Mutations in a nanobody directed at CutA from Methylococcaceae

A tryptophan on a β-strand is the most distinctive residue of this site on the divalent-cation tolerance protein CutA from Methylococcaceae. Glutamates lie along the neighbouring strand, and a nearby loop presents prolines and backbone groups available for hydrogen bonding. The binder is a 123-residue nanobody. All structures and binding outcomes described here come from computation, not measurement.

Target sequence: MQECVVLSTSPDPDTARNLARRLVELELAACVNVIPGIESHYRWNGALECESEHLLLIKTHESRLIALEREIRKMVPYETPEFLVLPMKGGSEDYLAWMRQGLGLEVGS

Starting nanobody: QVQLVESGGGLVQAGGSLRLSCAASGRTLSSFAMAWFRQAPGKEREFVAAVKRSGDTFYADSVKGRFTISRDNAKNTVFLQMNSLKPEDTAVYYCAAISPRGAATSVSSNYYWGQGTQVTVSS

Modelled complex:
Amino acid sequence: MQECVVLSTSPDPDTARNLARRLVELELAACVNVIPGIESHYRWNGALECESEHLLLIKTHESRLIALEREIRKMVPYETPEFLVLPMKGGSEDYLAWMRQGLGLEVGS
Amino acid sequence: QVQLVESGGGLVQAGGSLRLSCAASGRTLSSFAMAWFRQAPGKEREFVAAVKRSGDTFYADSVKGRFTISRDNAKNTVFLQMNSLKPEDTAVYYCAAISPRGAATSVSSNYYWGQGTQVTVSS
Repeated sequence: MQECVVLSTSPDPDTARNLARRLVELELAACVNVIPGIESHYRWNGALECESEHLLLIKTHESRLIALEREIRKMVPYETPEFLVLPMKGGSEDYLAWMRQGLGLEVGS
Repeated sequence: QVQLVESGGGLVQAGGSLRLSCAASGRTLSSFAMAWFRQAPGKEREFVAAVKRSGDTFYADSVKGRFTISRDNAKNTVFLQMNSLKPEDTAVYYCAAISPRGAATSVSSNYYWGQGTQVTVSS
């Protein structure tokens, strides 16, 4: 079972904040970092585009990915939202334990 | 290669209703997220409502509960039902077809834009 960082984007700070809060409330993310001021350069319809966006680093677990993507698609106004899964090679023992607790993956006996 | 034509604008008293239509030609709207924007005199164009291909909808806070966006892919048309209109809703309303990577809530010169329809709400 694998902890992950998911990369996603938001077009504005209110969308980013609402999404980050919602994902933590639903235990779909242990933590979401919101990084403002990124530029996204890409090609569309024969032209080069540049958009200002917010980057989200979503600390989560592979068991949450299906529900996580579903929630993001409902909350962001992109037709093709960014959803890139980066498996975590490792991390400090106490940080990873904290993540699993926040995701509801450790059940008290 | 998509042409968008808005219609249904006009003069209406506060509290009244209007239904805007946006007809597309050249390509089917089923390929796009669609949105309505508006621009009042002396102000920047602002987001009003959007509908994704999935049917998911998004609204500006100022219009939530009063406006409803919908699409009819068979008629290649998107609509904006505007209820409980206020003088602050007075603007030129623009229909847009959104690029796949574009946010439906953001203005971009590279979206396909209609020419706009005037809505005037008198007090």

Numbering is sequential along each chain and follows no antibody scheme. In the starting model, the binder's CDR2 loop meets the target segment from Arg73 to Glu79, with binder Lys52 hydrogen bonding to three backbone positions. The binder's CDR3 reaches target Pro11, Tyr42, Trp44, Glu49, Glu53 and the loop from Pro77 to Thr80. Every mutation is in the binder, and each round is compared with the reference, the best design up to that point.

Round 1. Proline 100 to tyrosine and asparagine 110 to aspartate, both in CDR3, rank worse than the starting design. In the reference both residues lie against target Trp44. Binder Pro100 also forms a backbone hydrogen bond with target Thr80, and binder Asn110 bonds to target Glu49. The variant cannot be placed reliably, so its contacts are unknown. Losing the rigid proline may loosen the loop, and an aspartate may be repelled by the glutamate.

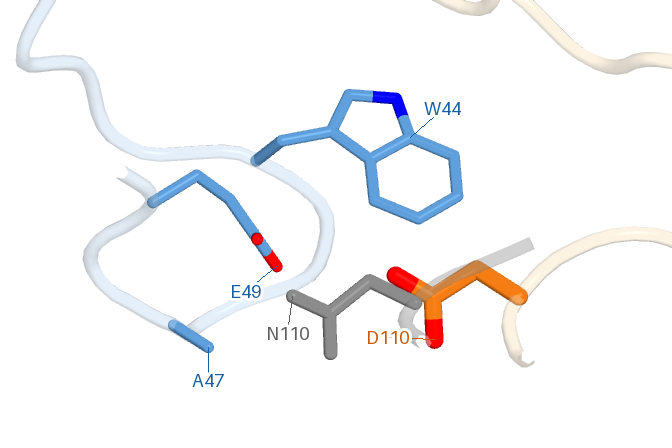
Asparagine 110 to aspartate near target Trp44, Ala47 and Glu49, with the old side chain in gray, the new one in orange and target residues in blue. Dashes in these pictures mark polar contacts in a single prediction; a bond that most other predictions lack is treated as absent in the text.

Round 2. With glycine 102 to valine and serine 108 to arginine in CDR3, computed binding goes down. The original glycine only grazes target Pro77, Tyr78 and Glu79, and the serine is at the fringe of target Glu49 and Glu51. No dependable complex emerges for the variant, and these faint contacts do not explain the decline.

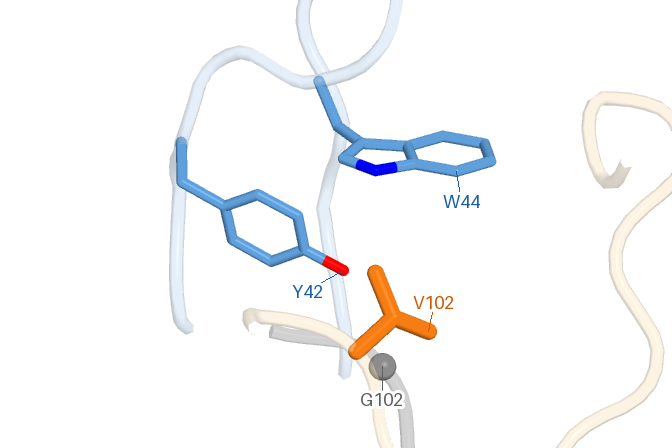
Glycine 102 to valine, shown with target Tyr42 and Trp44.

Round 3. Phenylalanine 58 to tryptophan in CDR2, with serine 106 to proline in CDR3, scores far below the reference. Binder Phe58 rests on a nonpolar patch formed by target Met75, Val76 and Pro77, while binder Ser106 only brushes target Pro11. The variant's binding geometry is uncertain. The larger ring may fit the patch poorly, or the proline may constrain CDR3 unfavorably.

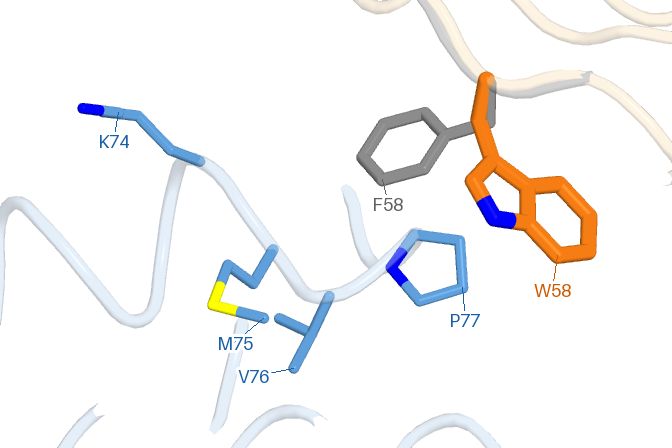
Phenylalanine 58 to tryptophan, overlaid on the earlier design's pose beside target Lys74, Met75, Val76 and Pro77.

Round 4. Aspartate 56 to valine in CDR2 and serine 106 to lysine in CDR3 rank far better, and the variant becomes the reference. The aspartate made little contact with target Arg73 and Lys74, whereas the valine packs against Lys74, whose long aliphatic stem can accommodate a nonpolar neighbour. The new lysine lies against target Pro11 and hydrogen bonds to the backbone of target Pro11 and Ser52. Binder Arg101 also gains packing and a backbone hydrogen bond at target Thr80. Two marginal positions thus become real contacts, although their separate contributions are unknown.

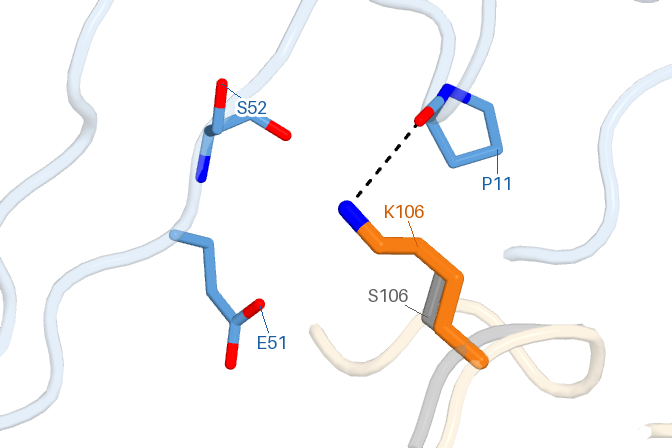
Serine 106 to lysine, shown with target Pro11, Glu51 and Ser52.

Round 5. Valine 56 to tryptophan, with tyrosine 112 to leucine in CDR3, is expected to hurt binding. The tryptophan packs against target Lys74 as the valine does, so its bulk brings no new partner. The leucine has no hydroxyl to maintain the tyrosine's hydrogen bond to target Asn45 and makes no persistent contact, a plausible source of the decline.

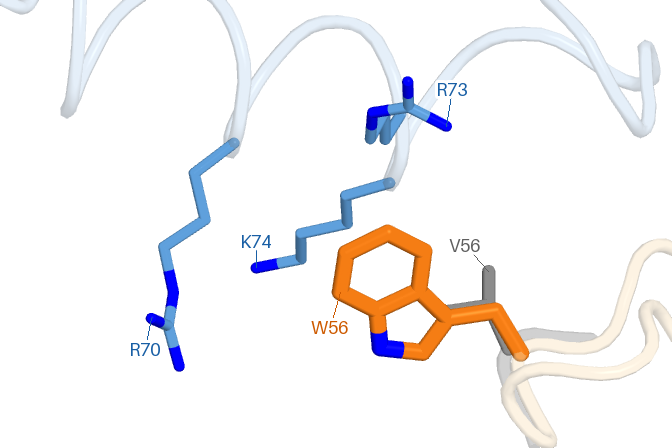
Valine 56 to tryptophan, shown with target Arg70, Arg73 and Lys74.

Round 6. Computed binding goes down sharply with alanine 103 to serine and lysine 106 to serine in CDR3. Position 103 keeps its packing on target Pro11 but loses target Tyr78. The short serine at 106 gives up all of the lysine's contacts, and binder Arg101 lets go of target Thr80. This reverses much of what round 4 added and suggests that the lysine helps seat the loop, though the mutation at 103 may share the cost.

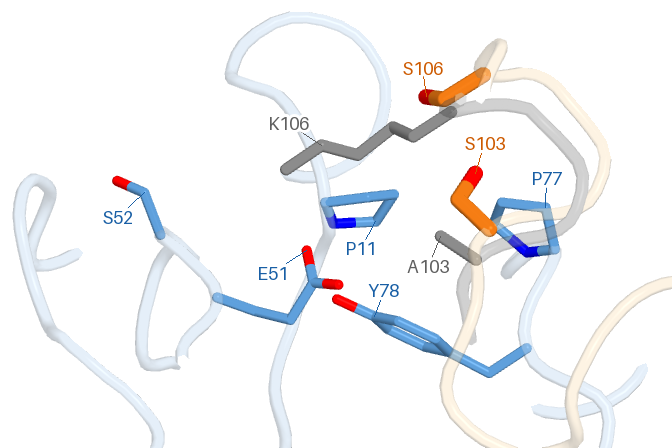
Alanine 103 to serine and lysine 106 to serine, shown with target Pro11, Ser52, Pro77 and Tyr78.

Round 7. Alanine 33 to serine in CDR1 and threonine 105 to proline in CDR3 give a variant that is far inferior by the score. In the reference, the alanine is only marginally in contact with target Glu79, and the threonine packs against target Pro77. The variant's placement is too uncertain to assign contacts. Proline removes a backbone NH and restricts the chain, which could disturb the adjacent backbone bond from binder Ala104 to target Pro77.

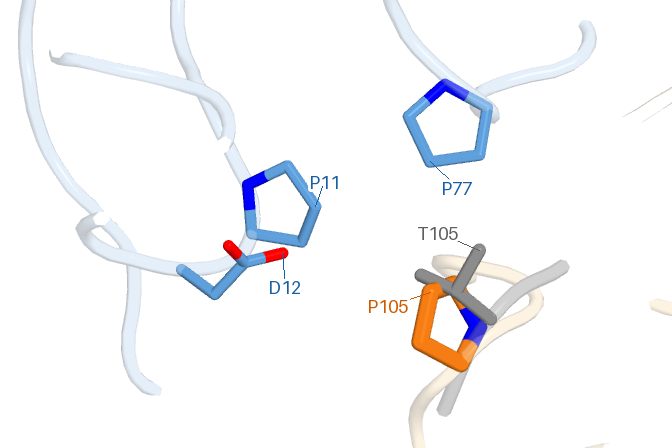
Threonine 105 to proline, shown with target Pro11, Asp12 and Pro77.

Round 8. Phenylalanine 58 to tryptophan, now with threonine 105 to serine, ranks far worse. Both original side chains pack against target Pro77, and the mutations enlarge one while removing a methyl group from the other. The model settles on no trustworthy arrangement. Tryptophan at 58 has now appeared in two poor variants, which casts suspicion on it without isolating its effect.

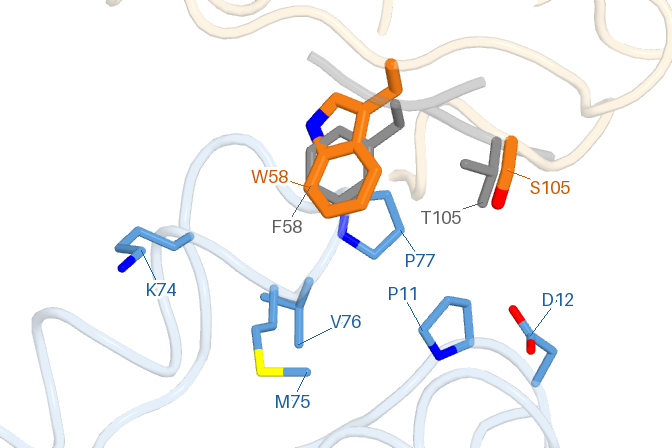
Phenylalanine 58 to tryptophan and threonine 105 to serine, shown with target Pro11, Met75, Val76 and Pro77.

Round 9. Three CDR3 mutations, glycine 102 to lysine, alanine 104 to aspartate and threonine 105 to isoleucine, together score far below the reference. The original residues run along the target's Pro77 loop, where the alanine supplies a backbone hydrogen bond and the threonine supplies packing. No credible pose is available for the variant. An aspartate close to target Glu79 could be unfavorable, but the cause cannot be assigned.

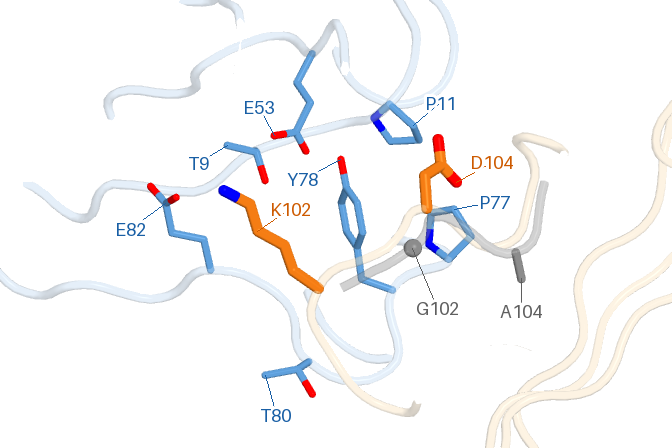
Glycine 102 to lysine and alanine 104 to aspartate, overlaid on the earlier design's pose near target Pro11, Glu53, Pro77, Tyr78 and Glu82.

Round 10. Threonine 105 to tryptophan and serine 108 to threonine are expected to hurt binding considerably. The tryptophan keeps the packing on target Pro77, extends it to Pro11 and hydrogen bonds to target Asp12. Position 108 stays at the edge of target Glu51. Binder Lys52 and Asn110 gain contacts with target Pro77 and Trp44, respectively, but binder Ala104 loses its backbone bond to Pro77. The large ring may displace the loop, at a cost the added contacts do not repay.

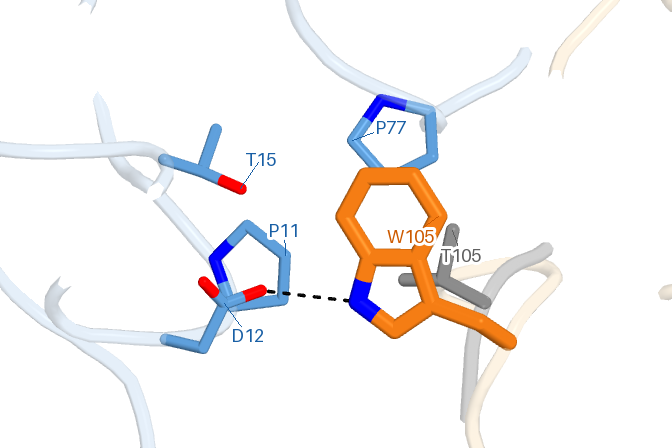
Threonine 105 to tryptophan, shown with target Pro11, Asp12, Thr15 and Pro77.

Round 11. For phenylalanine 58 to tyrosine, proline 100 to phenylalanine and alanine 104 to threonine, computed binding goes down steeply. All three original residues engage the target stretch from Met75 to Thr80, the first by packing and the other two through backbone bonds. The variant cannot be positioned with confidence. As in round 1, an aromatic replacement for the proline is part of a weaker design, possibly because the proline shapes CDR3.

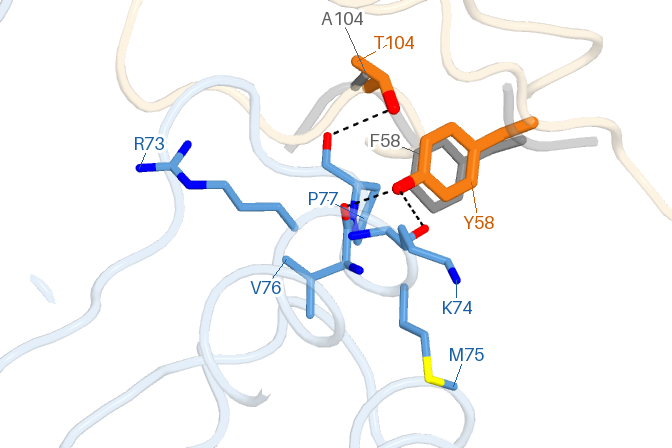
Phenylalanine 58 to tyrosine and alanine 104 to threonine, shown with target Arg73 through Pro77.

Round 12. Asparagine 110 to methionine and tyrosine 112 to histidine rank far worse. The original pair hydrogen bond to target Glu49 and Asn45, respectively, and neither replacement holds a lasting contact. Binder Arg101 also loses target Thr80. New packing by binder Ala33, Lys52 and Phe58 on target Glu79, Pro77 and Lys74 apparently cannot compensate for the release of this end of CDR3.

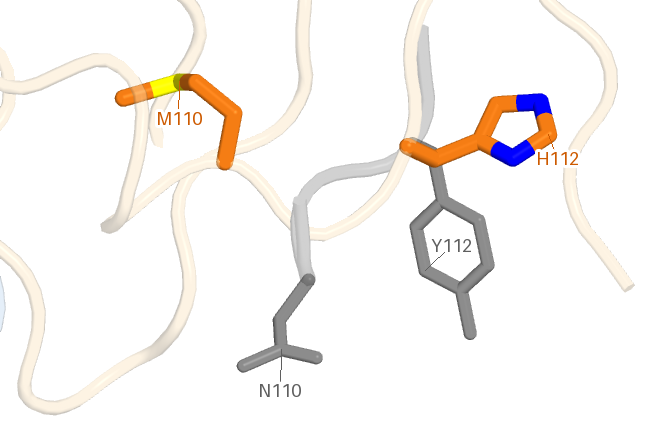
Asparagine 110 to methionine and tyrosine 112 to histidine, with the old binder overlaid on the new pose and no target residue near enough to draw.

Round 13. Arginine 101 to serine with glycine 102 to alanine is inferior by the score. The arginine packs against target Tyr42 and Thr80, bonds to the Thr80 backbone and forms a salt bridge with target Glu53. Serine is too short and lacks the charge to do this, and only grazes target Tyr42 and Tyr78. The alanine remains about as peripheral as the glycine, so loss of the arginine is the likelier cause.

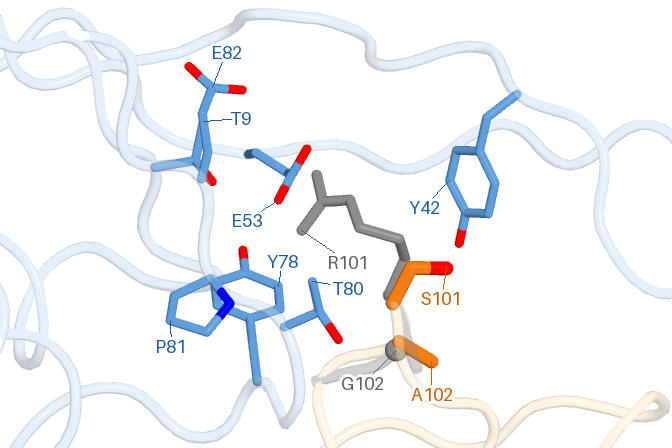
Arginine 101 to serine and glycine 102 to alanine, shown with target Tyr42, Glu53, Tyr78 and Thr80.

Round 14. Serine 99 to glycine and serine 108 to glycine in CDR3 score about level with the reference, which is retained. Position 99 loses most of its contact with target Trp44, and position 108 remains marginal. Binder Asn110 releases target Glu49, while binder Ser109 forms hydrogen bonds to target Glu49 and Glu51. The exchange appears roughly even, suggesting that the acidic strand accepts donors from more than one position.

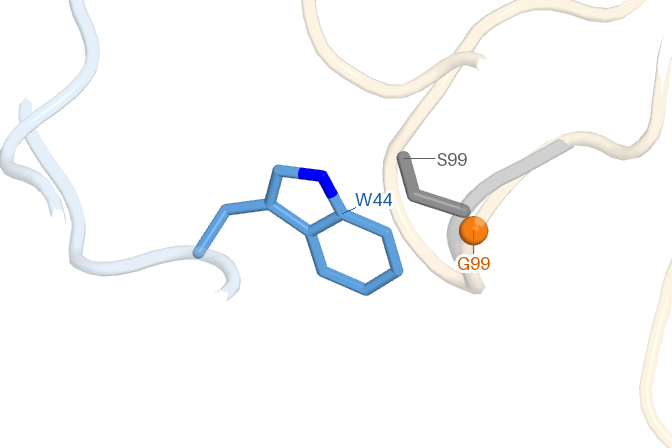
Serine 99 to glycine beside target Trp44.

Round 15. Valine 56 to isoleucine, phenylalanine 58 to tyrosine and glycine 102 to alanine send computed binding far down. The isoleucine loses the packing on target Lys74 and only skims Arg73. The tyrosine adds a hydrogen bond to the target Val76 backbone but leaves Met75, and the alanine contributes little. Binder Arg101 loses target Thr80, despite gains elsewhere by binder Phe32, Lys52 and Ser108. Even these conservative mutations seem to shift the fit of CDR2 against the end of the target helix.

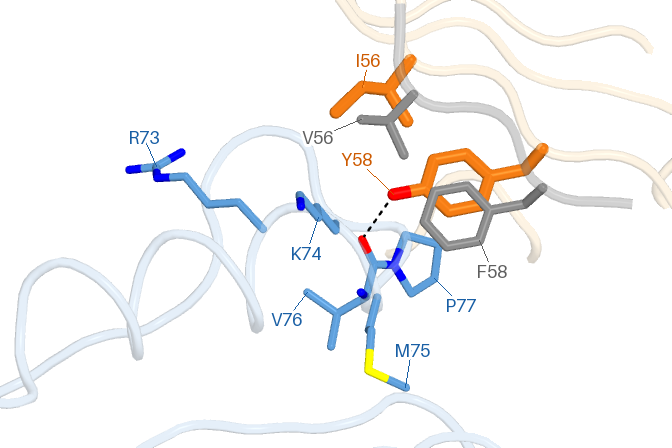
Phenylalanine 58 to tyrosine and valine 56 to isoleucine, shown with target Arg73 through Pro77.

Round 16. Serine 99 to isoleucine with alanine 104 to tyrosine scores far below the reference. The isoleucine packs against target Trp44, as the serine does. The tyrosine preserves the backbone bond to target Pro77, spreads over Pro77, Tyr78 and Glu79, and hydrogen bonds to Glu79. However, binder Val56 loses target Lys74 and binder Arg101 loses target Thr80. The added bulk may improve local contact while moving other parts of the binder out of place.

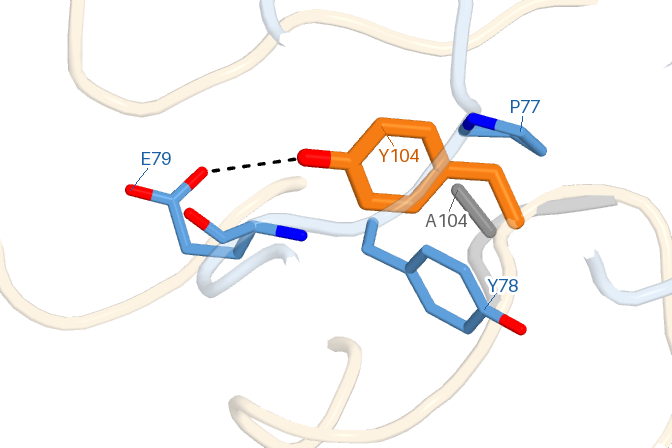
Alanine 104 to tyrosine, shown with target Pro77, Tyr78 and Glu79.

Round 17. Arginine 53 to glycine in CDR2 and tyrosine 111 to histidine in CDR3 are expected to help binding, and both are carried forward. The glycine keeps the backbone hydrogen bond to target Glu79 but gives up the arginine's packing and salt bridge there. Position 111 has no stable target contact before or after. The contacts do not explain the gain, although they indicate that this salt bridge is dispensable.

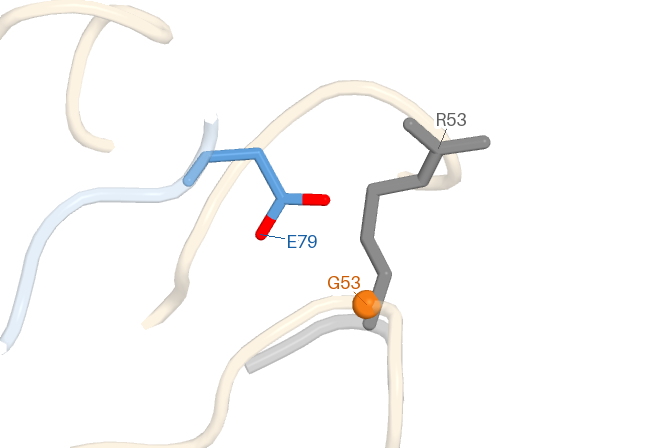
Arginine 53 to glycine beside target Glu79.

Round 18. The variant with arginine 101 to phenylalanine and tyrosine 112 to arginine ranks worse than the new reference. The phenylalanine retains packing on target Tyr42 and Thr80 and adds Trp44, but it has no charge or donor group for the polar residues nearby. The arginine at 112 loses the hydrogen bond to target Asn45 and finds no other partner. Either mutation could account for the decline.

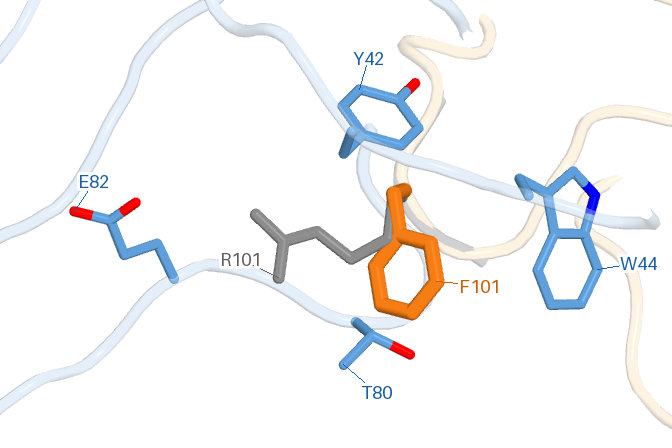
Arginine 101 to phenylalanine, shown with target Tyr42, Trp44, Thr80 and Glu82.

Round 19. Serine 99 to glutamine, glycine 102 to lysine and asparagine 110 to arginine are together superior by the score and enter the reference. The glutamine keeps the packing on target Trp44 and also packs against and hydrogen bonds to target Glu49. The lysine, replacing a marginal glycine, forms salt bridges with target Glu49 and Glu51 and bonds to the target Cys50 backbone. The arginine replaces a neutral hydrogen bond to Glu49 with a salt bridge. Binder Arg101 gains a bond to target Thr9, and binder Tyr112 packs on Trp44. Charge complementarity with the acidic strand is the probable benefit. The same lysine appeared in round 9, so that result likely reflects its companion mutations or the earlier background.

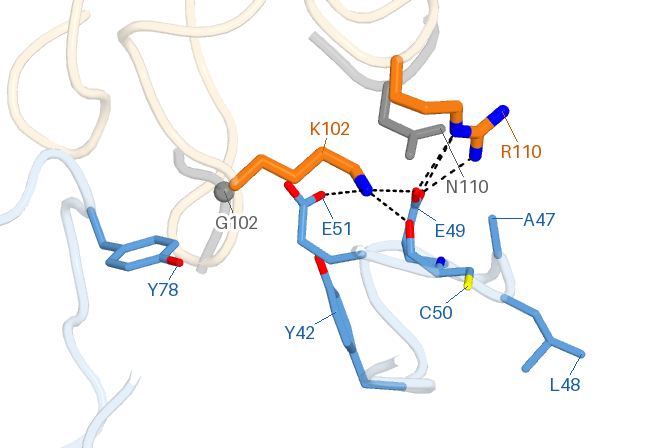
Glycine 102 to lysine and asparagine 110 to arginine, shown with target Tyr42, Glu49, Cys50 and Glu51.

The best design overall combines the mutations from rounds 4, 17 and 19. It ranks far better than the start, and its interface is predicted with confidence.

Final nanobody: QVQLVESGGGLVQAGGSLRLSCAASGRTLSSFAMAWFRQAPGKEREFVAAVKGSGVTFYADSVKGRFTISRDNAKNTVFLQMNSLKPEDTAVYYCAAIQPRKAATKVSSRHYWGQGTQVTVSS

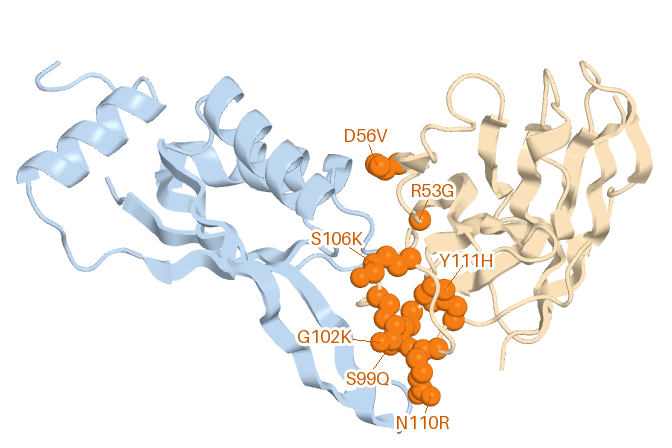
The final complex, with the target in pale blue, the binder in pale orange and side chains that differ from the start as orange spheres.

The predictions favor long, positively charged or hydrogen-bonding side chains toward the target's glutamates. Binder Gln99, Lys102 and Arg110 converge on Glu49, with Lys102 also reaching Glu51, while binder Arg101 pairs with Glu53 and holds Thr80. Binder Lys106 supplies the length and donor group to engage the backbone at target Pro11. Target Trp44 is covered by binder Phe32, Gln99, Pro100 and Tyr112.

Along the target segment from Arg73 to Thr80, the predictions favor close fit and backbone hydrogen bonds, made by binder Lys52, Gly53, Pro100 and Ala104. Packing comes from a compact valine at binder position 56, a phenylalanine at 58 and a threonine at 105, with a small alanine at 103 against target Pro11.

Although no mutation was tested alone, the predictions argue against larger rings at binder position 58, bulky residues at 104 and 105, new prolines at 105 and 106, and replacing Pro100, Arg101 or Tyr112. They also disfavor acidic side chains near the target's glutamates, and added contacts that come at the expense of the existing backbone bonds to target Pro77 and Thr80.